Researcher: How does the starting antibody Fv sit on its target? The target is a 4'-phosphopantetheinyl transferase superfamily protein from Myxococcota, possibly just one domain.

Target sequence: MSLAGVGGLGLDVVGLSRFERLLARSPAFAERYFTPQERHRCRAAARPSDAFATTFAVKEAWLKALGVGVLDGIALEELDVVLDRHHATIHTAGGAAARQGARVSMAAWARDHERAWAVVVLV

Starting design: VH: EVQLVESGAEVKKPGSSVKVSCKASGGTYRYYDDTWVRQAPGQGLEWVGGFIQELGEANYAQKFQGRVTITADESTSTAYMELTSLTSEDTAVYYCARELDNADTIEVPWGQGTLVTVSS VL: DIQLTQSPSSLSASVGDRVTITCQASQDIYKSLNWYQQKPGKAPNLLIYDADRLQTGVPSRFRGSGSGTDFTFTISSLQPEDIATYYCQQDLKYPNTFGQGTRLEIK

This is the structural model for those sequences.
């Protein structure tokens, strides 16, 4: 069954402990995959590494909603994710906006003590 | 189950190079971090370097900087560690280990070790 | 680099004894401390990650605790198969340093 207007679906999960170590081992990771605005918001969070991990899970779910696997040629800096209670707003620019086209993203996330989960639907 | 199988033992002359391979098989995982560790006879574990798959980036312990290169070939699921300008102090068993990004369990498979002997 | 100091360097204990090994980090590593067991001629085997989380399939007699700079590894009732060298390792920052190891023997 297909739904009119549904253009993609993506789900992602990120391990919180591994992500914390990744950020600590490579300062370049945050610079490469997050916007300045995302970094500012995540660093102000009560658990910054958890906020970074959740944001990344949303970005990865967005990539999956456009297609399977990692999309070459999209700079994740072209996505600016704002986390709210149970959902996220994804702002696109440049090539990411062009690839999403007229579709609108809808995103939700959840987190437990070990993992962050995200779902993105393109409609 | 993910398994790591390393290349066979090597005997080398001082000044030469060695390249140890580490082939991963089995399992399904999205991302990984590789770690290369060595152990000289009767000694403890020494970190040689690591590889962050998401970045395609290797990092090395200072004492090996300039002599070691760690790479991964995704098409063959094989990691490599090459060490140049060998001396007798490089005689050791070299291990690869891979931390897997698997939401179900924590898995860090290790290779069986590769003995590299450097003798004049 | 972050240095890890294990104590003791070696110890002998009887089957059934409680065994305690400590690991001290030269700077705050939060809970990014792992415990490995290595039997002679074998690769290291992860027992405990994130200071206090038991790897799947590892017997419950093994336990880890601590955070910051001071960490403890305990075997609640030593078994014959626990003869090994035990290493702590920090994996917060590169280089992912190891402690010098603790050789455990059965009396």
């Amino acid at each position: 069954m297909s739904l009119a207007g549904v253009g993609g679906l993506g789900l992602d999960v990120v391990g919180l402990s591994r992500f914390e170590r990744l950020l600590a081992r490579s300062p370049a990771f945050a610079e490469r995959y997050f916007t300045p605005q995302e970094r500012h918001r995540c660093r102000a969070a009560a658990r910054p590494s958890d906020a970074f991990a959740t944001t990344f899970a949303v970005k990865e779910a967005w990539l999956k909603a456009l297609g399977v696997g990692v999309l070459d040629g999209i700079a994740l800096e072209e996505l600016d994710v704002v986390l709210d209670r149970h959902h996220a707003t994804i702002h696109t620019a440049g090539g990411a906006a062009a690839r999403q086209g007229a579709r609108v993203s809808m995103a939700a996330w959840a987190r437990d003590h070990e993992r962050a989960w995200a779902v993105v639907v393109l409609v | 189950e993910v398994q790591l199988v390393e290349s066979g033992a090597e005997v080398k002359k001082p000044g030469s190079s060695v390249k140890v391979s580490c082939k991963a098989s089995g399992g399904t995982y999205r991302y990984y971090d590789d770690t290369w560790v060595r152990q000289a006879p009767g000694q403890g574990l020494e970190w040689v370097g690591g590889f962050i798959q998401e970045l395609g980036e290797a990092n090395y312990a200072q004492k090996f900087q300039g002599r070691v290169t760690i790479t991964a070939d995704e098409s063959t699921s094989t990691a490599y560690m090459e060490l140049t300008s060998l001396t007798s102090e490089d005689t050791a068993v070299y291990y690869c280990a891979r931390e897997l990004d698997n939401a179900d369990t924590i898995e860090v498979p290790w290779g069986q070790g590769t003995l590299v002997t450097v003798s004049s | 680099d972050i240095q890890l100091t294990q104590s003791p360097s070696s110890l002998s204990a009887s089957v059934g004894d409680r065994v305690t090994i400590t690991c001290q980090a030269s700077q705050d590593i939060y809970k990014s401390l792992n415990w490995y067991q290595q039997k002679p001629g074998k690769a290291p085997n992860l027992l405990i990650y994130d200071a206090d989380r038991l790897q799947t399939g590892v017997p419950s007699r093994f336990r880890g605790s601590g955070s910051g700079t001071d960490f403890t590894f305990t075997i609640s009732s030593l078994q014959p198969e626990d003869i090994a060298t035990y290493y702590c390792q920090q994996d917060l920052k590169y280089p992912n340093t190891f402690g010098q190891g603790t050789r455990l023997e059965i009396k």

Modeller: The structures are computed, so every effect on binding is a prediction rather than a measurement. Numbering runs sequentially along each chain, not by an antibody scheme.

The Fv covers a largely helical surface. Heavy-chain Asp33, Glu54 and Glu99 and light-chain Asp50 and Asp91 form salt bridges among target Arg18, Arg21 and Arg25. Heavy-chain Ile52 and Leu55 lie against target Leu22, Phe29 and Tyr33, while heavy-chain Arg30 and Tyr31 reach target Asp12 and Glu60, respectively.

Researcher: The first trial combines heavy-chain Leu55Val and Ile106Tyr. Leu55, in CDR-H2, rests on target Phe29 and Tyr33; Ile106, in CDR-H3, has no lasting contact. What happens?

Modeller: The pair is predicted to be helpful and becomes the working design. Val55 keeps the aromatic contacts and adds a backbone hydrogen bond to target Arg32, while Tyr106 grazes target Arg21. The shorter valine may let its loop settle closer, but neither swap can be credited alone.

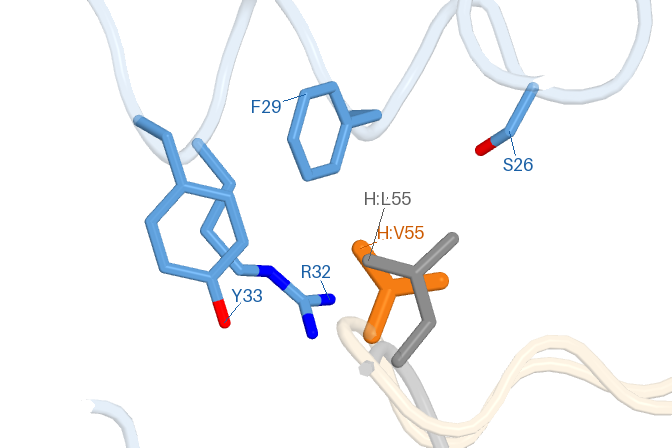
Heavy-chain Leu55Val near target Phe29, Arg32 and Tyr33, with the old side chain gray, the new one orange and target residues blue. These views use one predicted model apiece and draw its polar contacts as dashes; a bond that most other predictions lack is treated as absent in the text.

Researcher: What about light-chain Ser32Gly in CDR-L1? The serine only brushes target Arg21.

Modeller: That is predicted to be harmless but no gain, so serine stays. Glycine has no persistent contact, suggesting that the light touch contributes little.

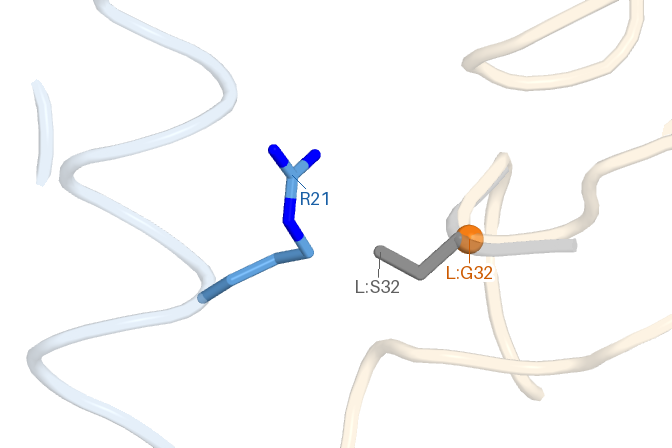
Light-chain Ser32Gly beside target Arg21.

Researcher: Next come heavy-chain Tyr32Arg and Glu99Leu. Tyr32 skims target Arg18, and Glu99, in CDR-H3, now forms salt bridges with target Arg21 and Arg25.

Modeller: Together they are predicted to be very harmful, and are dropped. No reliable binding arrangement emerges. Removing an acid and adding a positive charge beside clustered arginines probably spoils the charge match, though either swap could be responsible.

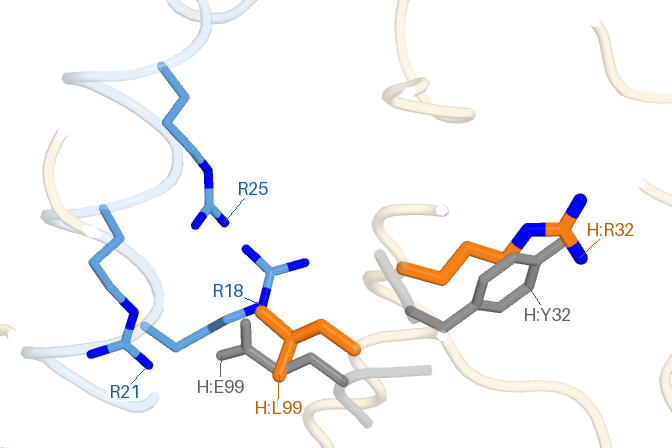
Heavy-chain Glu99Leu and Tyr32Arg with target Arg18, Arg21 and Arg25.

Researcher: And heavy-chain Asn102Thr with light-chain Lys93Arg? Asn102 has no regular target partner, and Lys93, in CDR-L3, lightly touches target Ala24 and Arg25.

Modeller: This combination is predicted to be helpful, and both swaps join the working design. Thr102 still lacks a partner and Arg93 makes the same faint contacts, although heavy-chain Glu99 now leans on target Arg18. The contacts don't clearly explain the gain or show which swap matters.

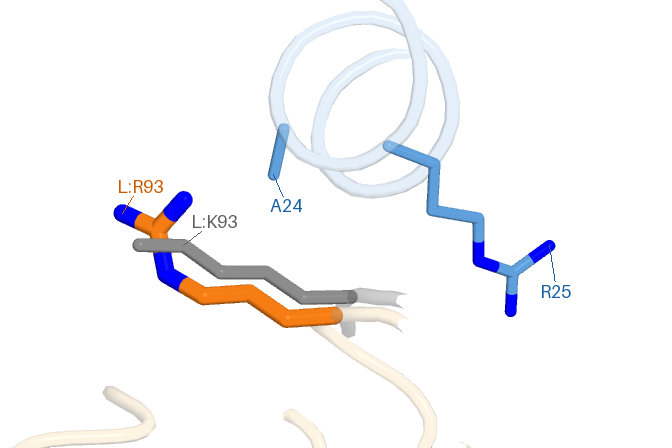
Light-chain Lys93Arg near target Ala24 and Arg25.

Researcher: Light-chain Tyr30, in CDR-L1, just reaches target Glu20. How does Tyr30Phe fare?

Modeller: The prediction is neutral, and tyrosine remains. Phenylalanine grazes Glu20 in the same way, so the hydroxyl appears to add little.

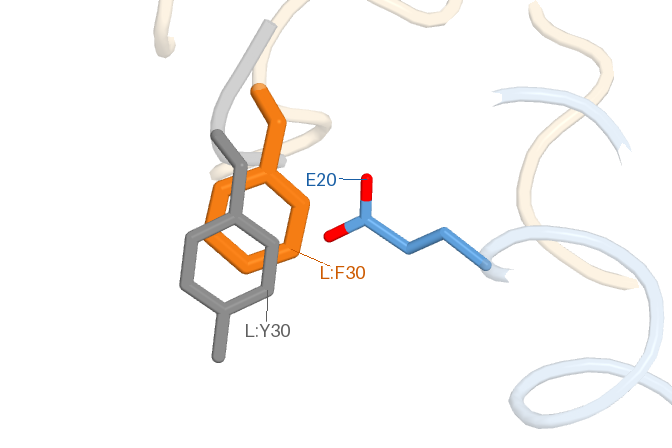
Light-chain Tyr30Phe next to target Glu20.

Researcher: Heavy-chain Arg30, in CDR-H1, forms salt bridges with target Asp12 and Glu60 but also lies near positively charged target Lys64. What does Arg30Glu do?

Modeller: Reversing the charge is predicted to be harmful, so arginine stays. Glu30 puts a negative charge beside Asp12 and Glu60, probably turning attraction into repulsion. Heavy-chain Glu99 gains a salt bridge with target Arg25, but that evidently doesn't compensate.

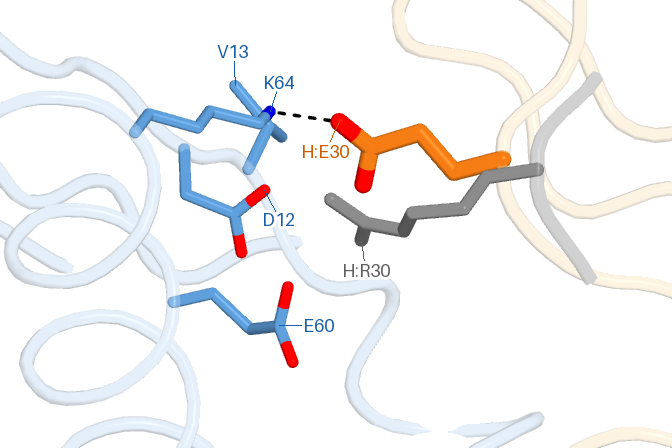
Heavy-chain Arg30Glu among target Asp12, Glu60 and Lys64.

Researcher: Then light-chain Tyr94Val, in CDR-L3, where the tyrosine lies against target Arg25?

Modeller: It is predicted to be severely harmful and is discarded. The Fv no longer has a dependable placement. An aromatic ring offers arginine a broad surface, which short, branched valine probably cannot supply.

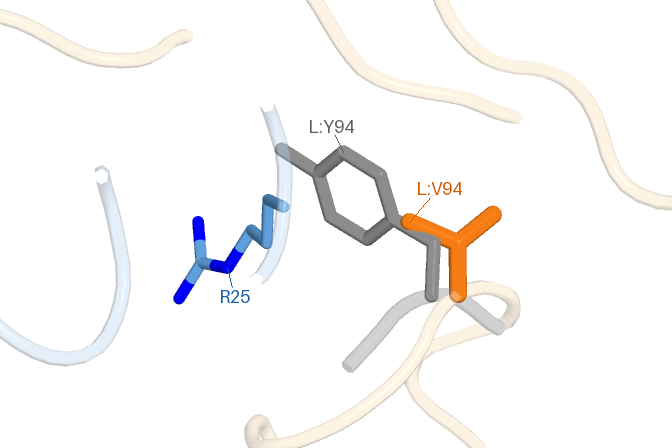
Light-chain Tyr94Val beside target Arg25.

Researcher: What about heavy-chain Glu99Tyr alone? The glutamate currently rests on target Arg18 and pairs with target Arg21.

Modeller: The swap is predicted to be very harmful, so Glu99 stays. The modelled complex again becomes too uncertain to read contacts from. Both tyrosine and the earlier leucine remove the negative charge, suggesting that this spot needs an acid, although the ring's bulk could also matter.

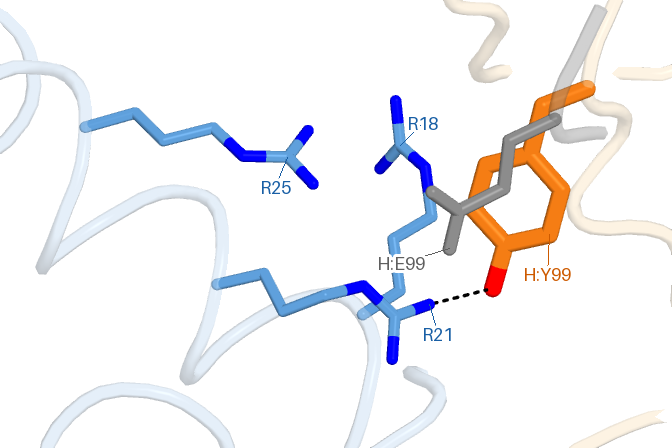
Heavy-chain Glu99Tyr with target Arg18, Arg21 and Arg25.

Researcher: Heavy-chain Glu54, in CDR-H2, forms a salt bridge with target Arg18, touches target Leu22 and Phe29, and makes a backbone hydrogen bond to target Tyr33. What comes of Glu54Met?

Modeller: Methionine is predicted to be very helpful and enters the working design. It gives up Arg18 and Leu22, keeps the backbone bond, and nestles against target Phe29, Tyr33 and Phe56. Heavy-chain Glu99 meanwhile trades its Arg18 contact for a salt bridge with target Arg25.

A flexible nonpolar chain likely suits this aromatic patch better than a carboxylate, which is costly to remove from water. A salt bridge alone doesn't show that a residue suits its surroundings.

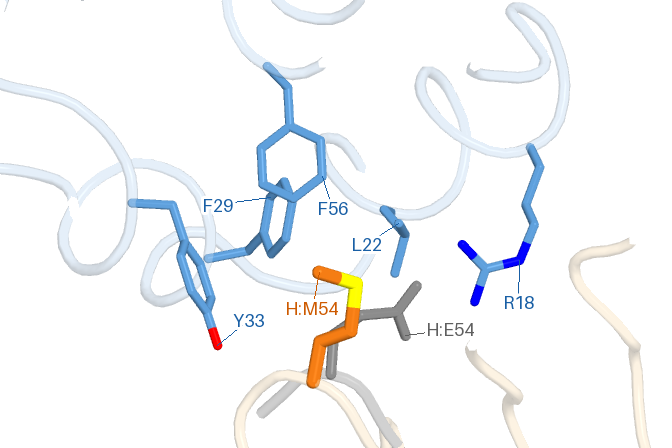
Heavy-chain Glu54Met among target Arg18, Phe29, Tyr33 and Phe56.

Researcher: How about heavy-chain Arg30Lys, at the residue pairing with target Asp12 and Glu60 near Lys64?

Modeller: Lysine is predicted to be harmless, without an advantage, so arginine is retained. Lys30 preserves the salt bridges and hydrogen-bonds to the backbone of target Val13. Either long, positive side chain seems to serve.

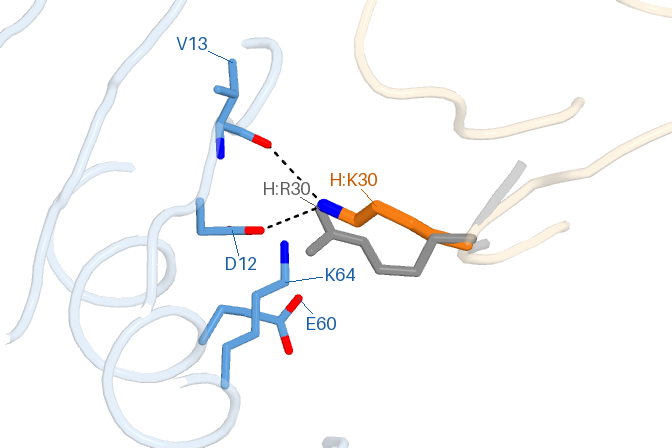
Heavy-chain Arg30Lys with target Asp12, Val13 and Glu60.

Researcher: And heavy-chain Arg30Asn, replacing that same partner of target Asp12 and Glu60?

Modeller: This one is predicted to be harmful and is set aside. Asn30 holds no stable contact with the target. Taken with glutamate and lysine, it suggests that the position needs positive charge and enough reach to deliver it.

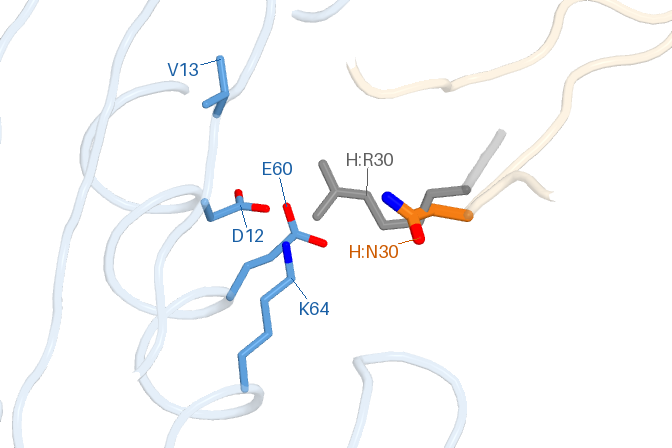
Heavy-chain Arg30Asn near target Asp12 and Glu60.

Researcher: Light-chain Tyr30 now rests against target Glu20. What does Tyr30His do?

Modeller: Histidine is predicted to be helpful, and the working design takes it. His30 hydrogen-bonds to Glu20. Its ring nitrogen seems well placed to donate to the carboxylate, whereas phenylalanine has no side-chain donor and tyrosine's hydroxyl sits farther out.

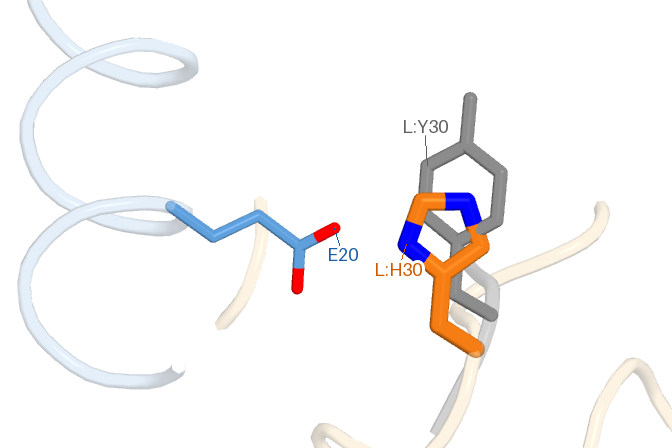
Light-chain Tyr30His beside target Glu20.

Researcher: Next is heavy-chain Tyr31Gly, in CDR-H1. The tyrosine lies against target Phe56, Glu60 and Val70 and hydrogen-bonds to Glu60.

Modeller: The predicted effect is very harmful, so Tyr31 stays. Gly31 makes only a backbone hydrogen bond to target Arg18, and heavy-chain Asp101 gains a salt bridge with that arginine. These apparently cannot replace a ring that fills space while its hydroxyl engages an acid. Glycine may also loosen the loop.

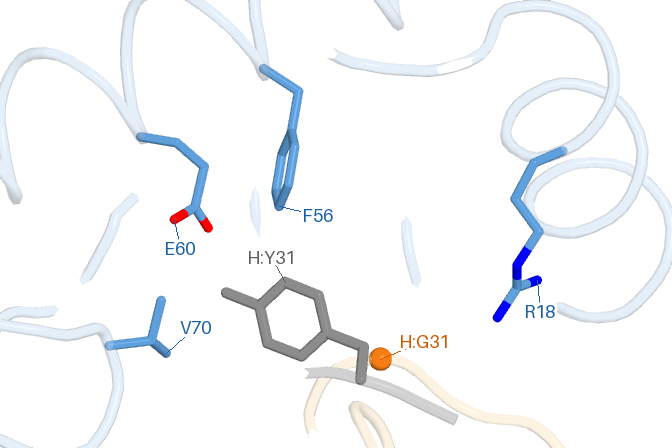
Heavy-chain Tyr31Gly with target Arg18, Phe56, Glu60 and Val70.

Researcher: What about heavy-chain Ala103Leu with light-chain Tyr94Glu? Ala103, in CDR-H3, brushes target Val13, and Tyr94 lies on target Arg25.

Modeller: The two together are predicted to be harmful, and neither is kept. Leu103 sits more fully against Val13, and Glu94 still touches Arg25, though without a salt bridge. Elsewhere, heavy-chain Glu99 loses its salt bridge to Arg25, light-chain Asp91 its backbone bond to Arg25, and light-chain Leu92 its contact with target Glu20. Losing the ring may unsettle this network, consistent with the valine result, but Leu103 could share the blame.

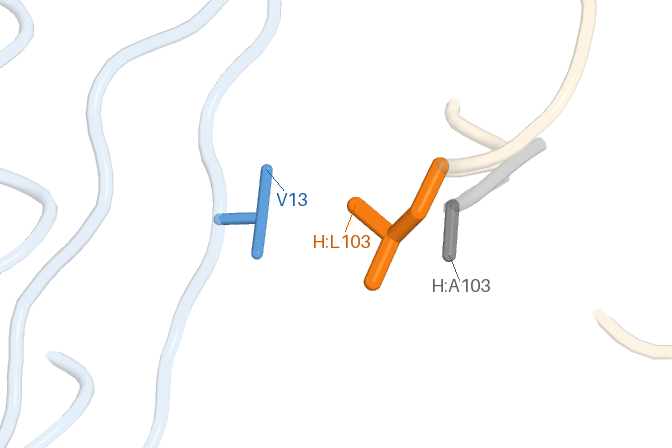
Heavy-chain Ala103Leu next to target Val13.

Researcher: Then heavy-chain Ile52Arg with light-chain Asp91Glu? Ile52, in CDR-H2, contacts target Leu22 and Arg25. Asp91, in CDR-L3, lies against target Arg21, forms a salt bridge with it, and makes a backbone hydrogen bond to Arg25.

Modeller: This pairing is predicted to be strongly harmful and is dropped. No convincing bound arrangement remains. Arginine would bring positive charge to a nonpolar contact beside Arg25, and the longer glutamate might misplace its carboxylate. The trial cannot separate those explanations.

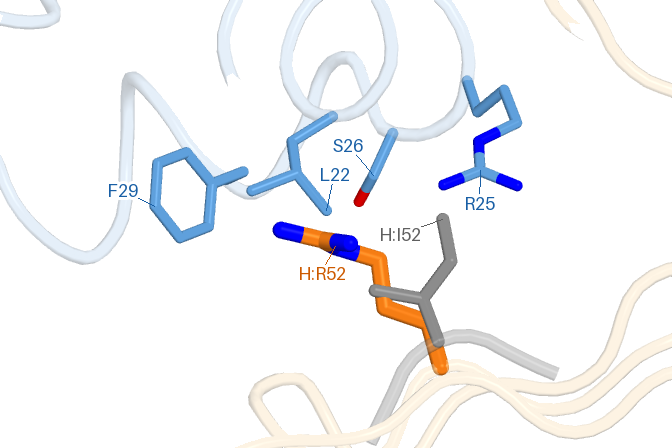
Heavy-chain Ile52Arg near target Leu22, Arg25 and Phe29.

Researcher: Heavy-chain Asp101, in CDR-H3, rests on target Arg18. How does Asp101Tyr fare?

Modeller: It is predicted to be harmful, so aspartate stays. Tyr101 still touches Arg18, but heavy-chain Asp33 loses its salt bridge to Arg18 and heavy-chain Glu99 loses its bridge to target Arg21. The larger, uncharged ring may push these arginines away from their partners.

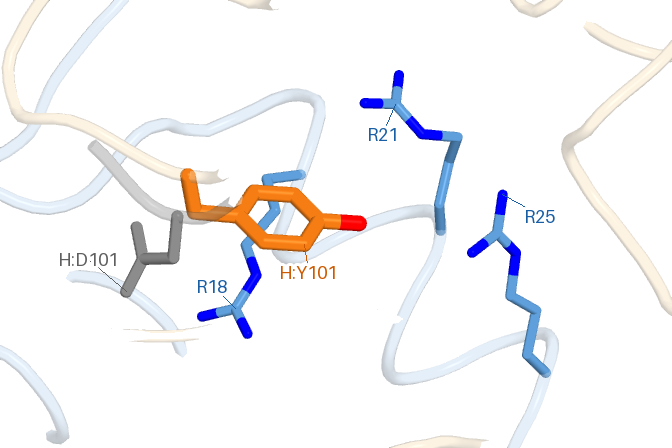
Heavy-chain Asp101Tyr with target Arg18, Arg21 and Arg25.

Researcher: Which design comes out best overall?

Modeller: The one carrying heavy-chain Glu54Met, Leu55Val, Asn102Thr and Ile106Tyr with light-chain Tyr30His and Lys93Arg. It is predicted to bind far better than the start, and its interface is modelled with confidence.

Final design: VH: EVQLVESGAEVKKPGSSVKVSCKASGGTYRYYDDTWVRQAPGQGLEWVGGFIQMVGEANYAQKFQGRVTITADESTSTAYMELTSLTSEDTAVYYCARELDTADTYEVPWGQGTLVTVSS VL: DIQLTQSPSSLSASVGDRVTITCQASQDIHKSLNWYQQKPGKAPNLLIYDADRLQTGVPSRFRGSGSGTDFTFTISSLQPEDIATYYCQQDLRYPNTFGQGTRLEIK

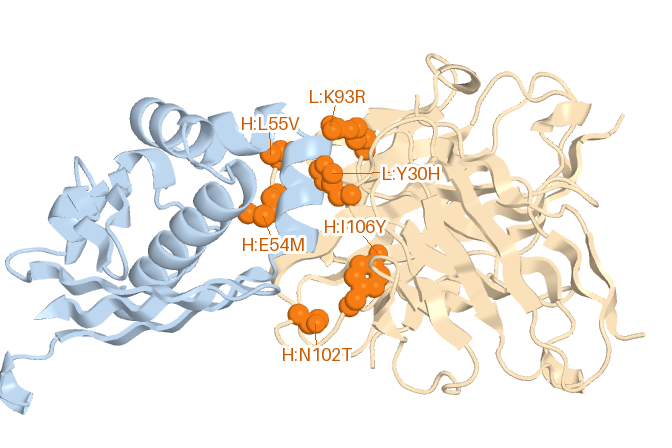
The final complex, with the target pale blue, the binder pale orange and side chains that differ from the start as orange spheres.

Researcher: So what does this target want from a binder?

Modeller: The predictions favor acids around target Arg18, Arg21 and Arg25, with the clearest evidence for heavy-chain Glu99 and support for Asp101. Heavy-chain Asp33 and light-chain Asp50 and Asp91 also pair with these arginines, though none is tested alone. Light-chain Tyr94 supplies a ring against Arg25.

On the nonpolar patch formed by target Leu22, Phe29, Tyr33 and Phe56, they favor hydrophobic side chains, notably heavy-chain Met54, flanked by Ile52 and Val55. The target's acids call for arginine or lysine at heavy-chain 30, facing Asp12 and Glu60; tyrosine at heavy-chain 31, between Phe56, Glu60 and Val70; and histidine at light-chain 30, facing Glu20.

The predictions argue against removing the charge at heavy-chain 30 or 99, shrinking heavy-chain Tyr31 or light-chain Tyr94, putting a bulky ring at heavy-chain 101, or leaving an acid in the aromatic patch. Adding positive charge near the arginine cluster also looks risky, though that evidence comes only from paired swaps.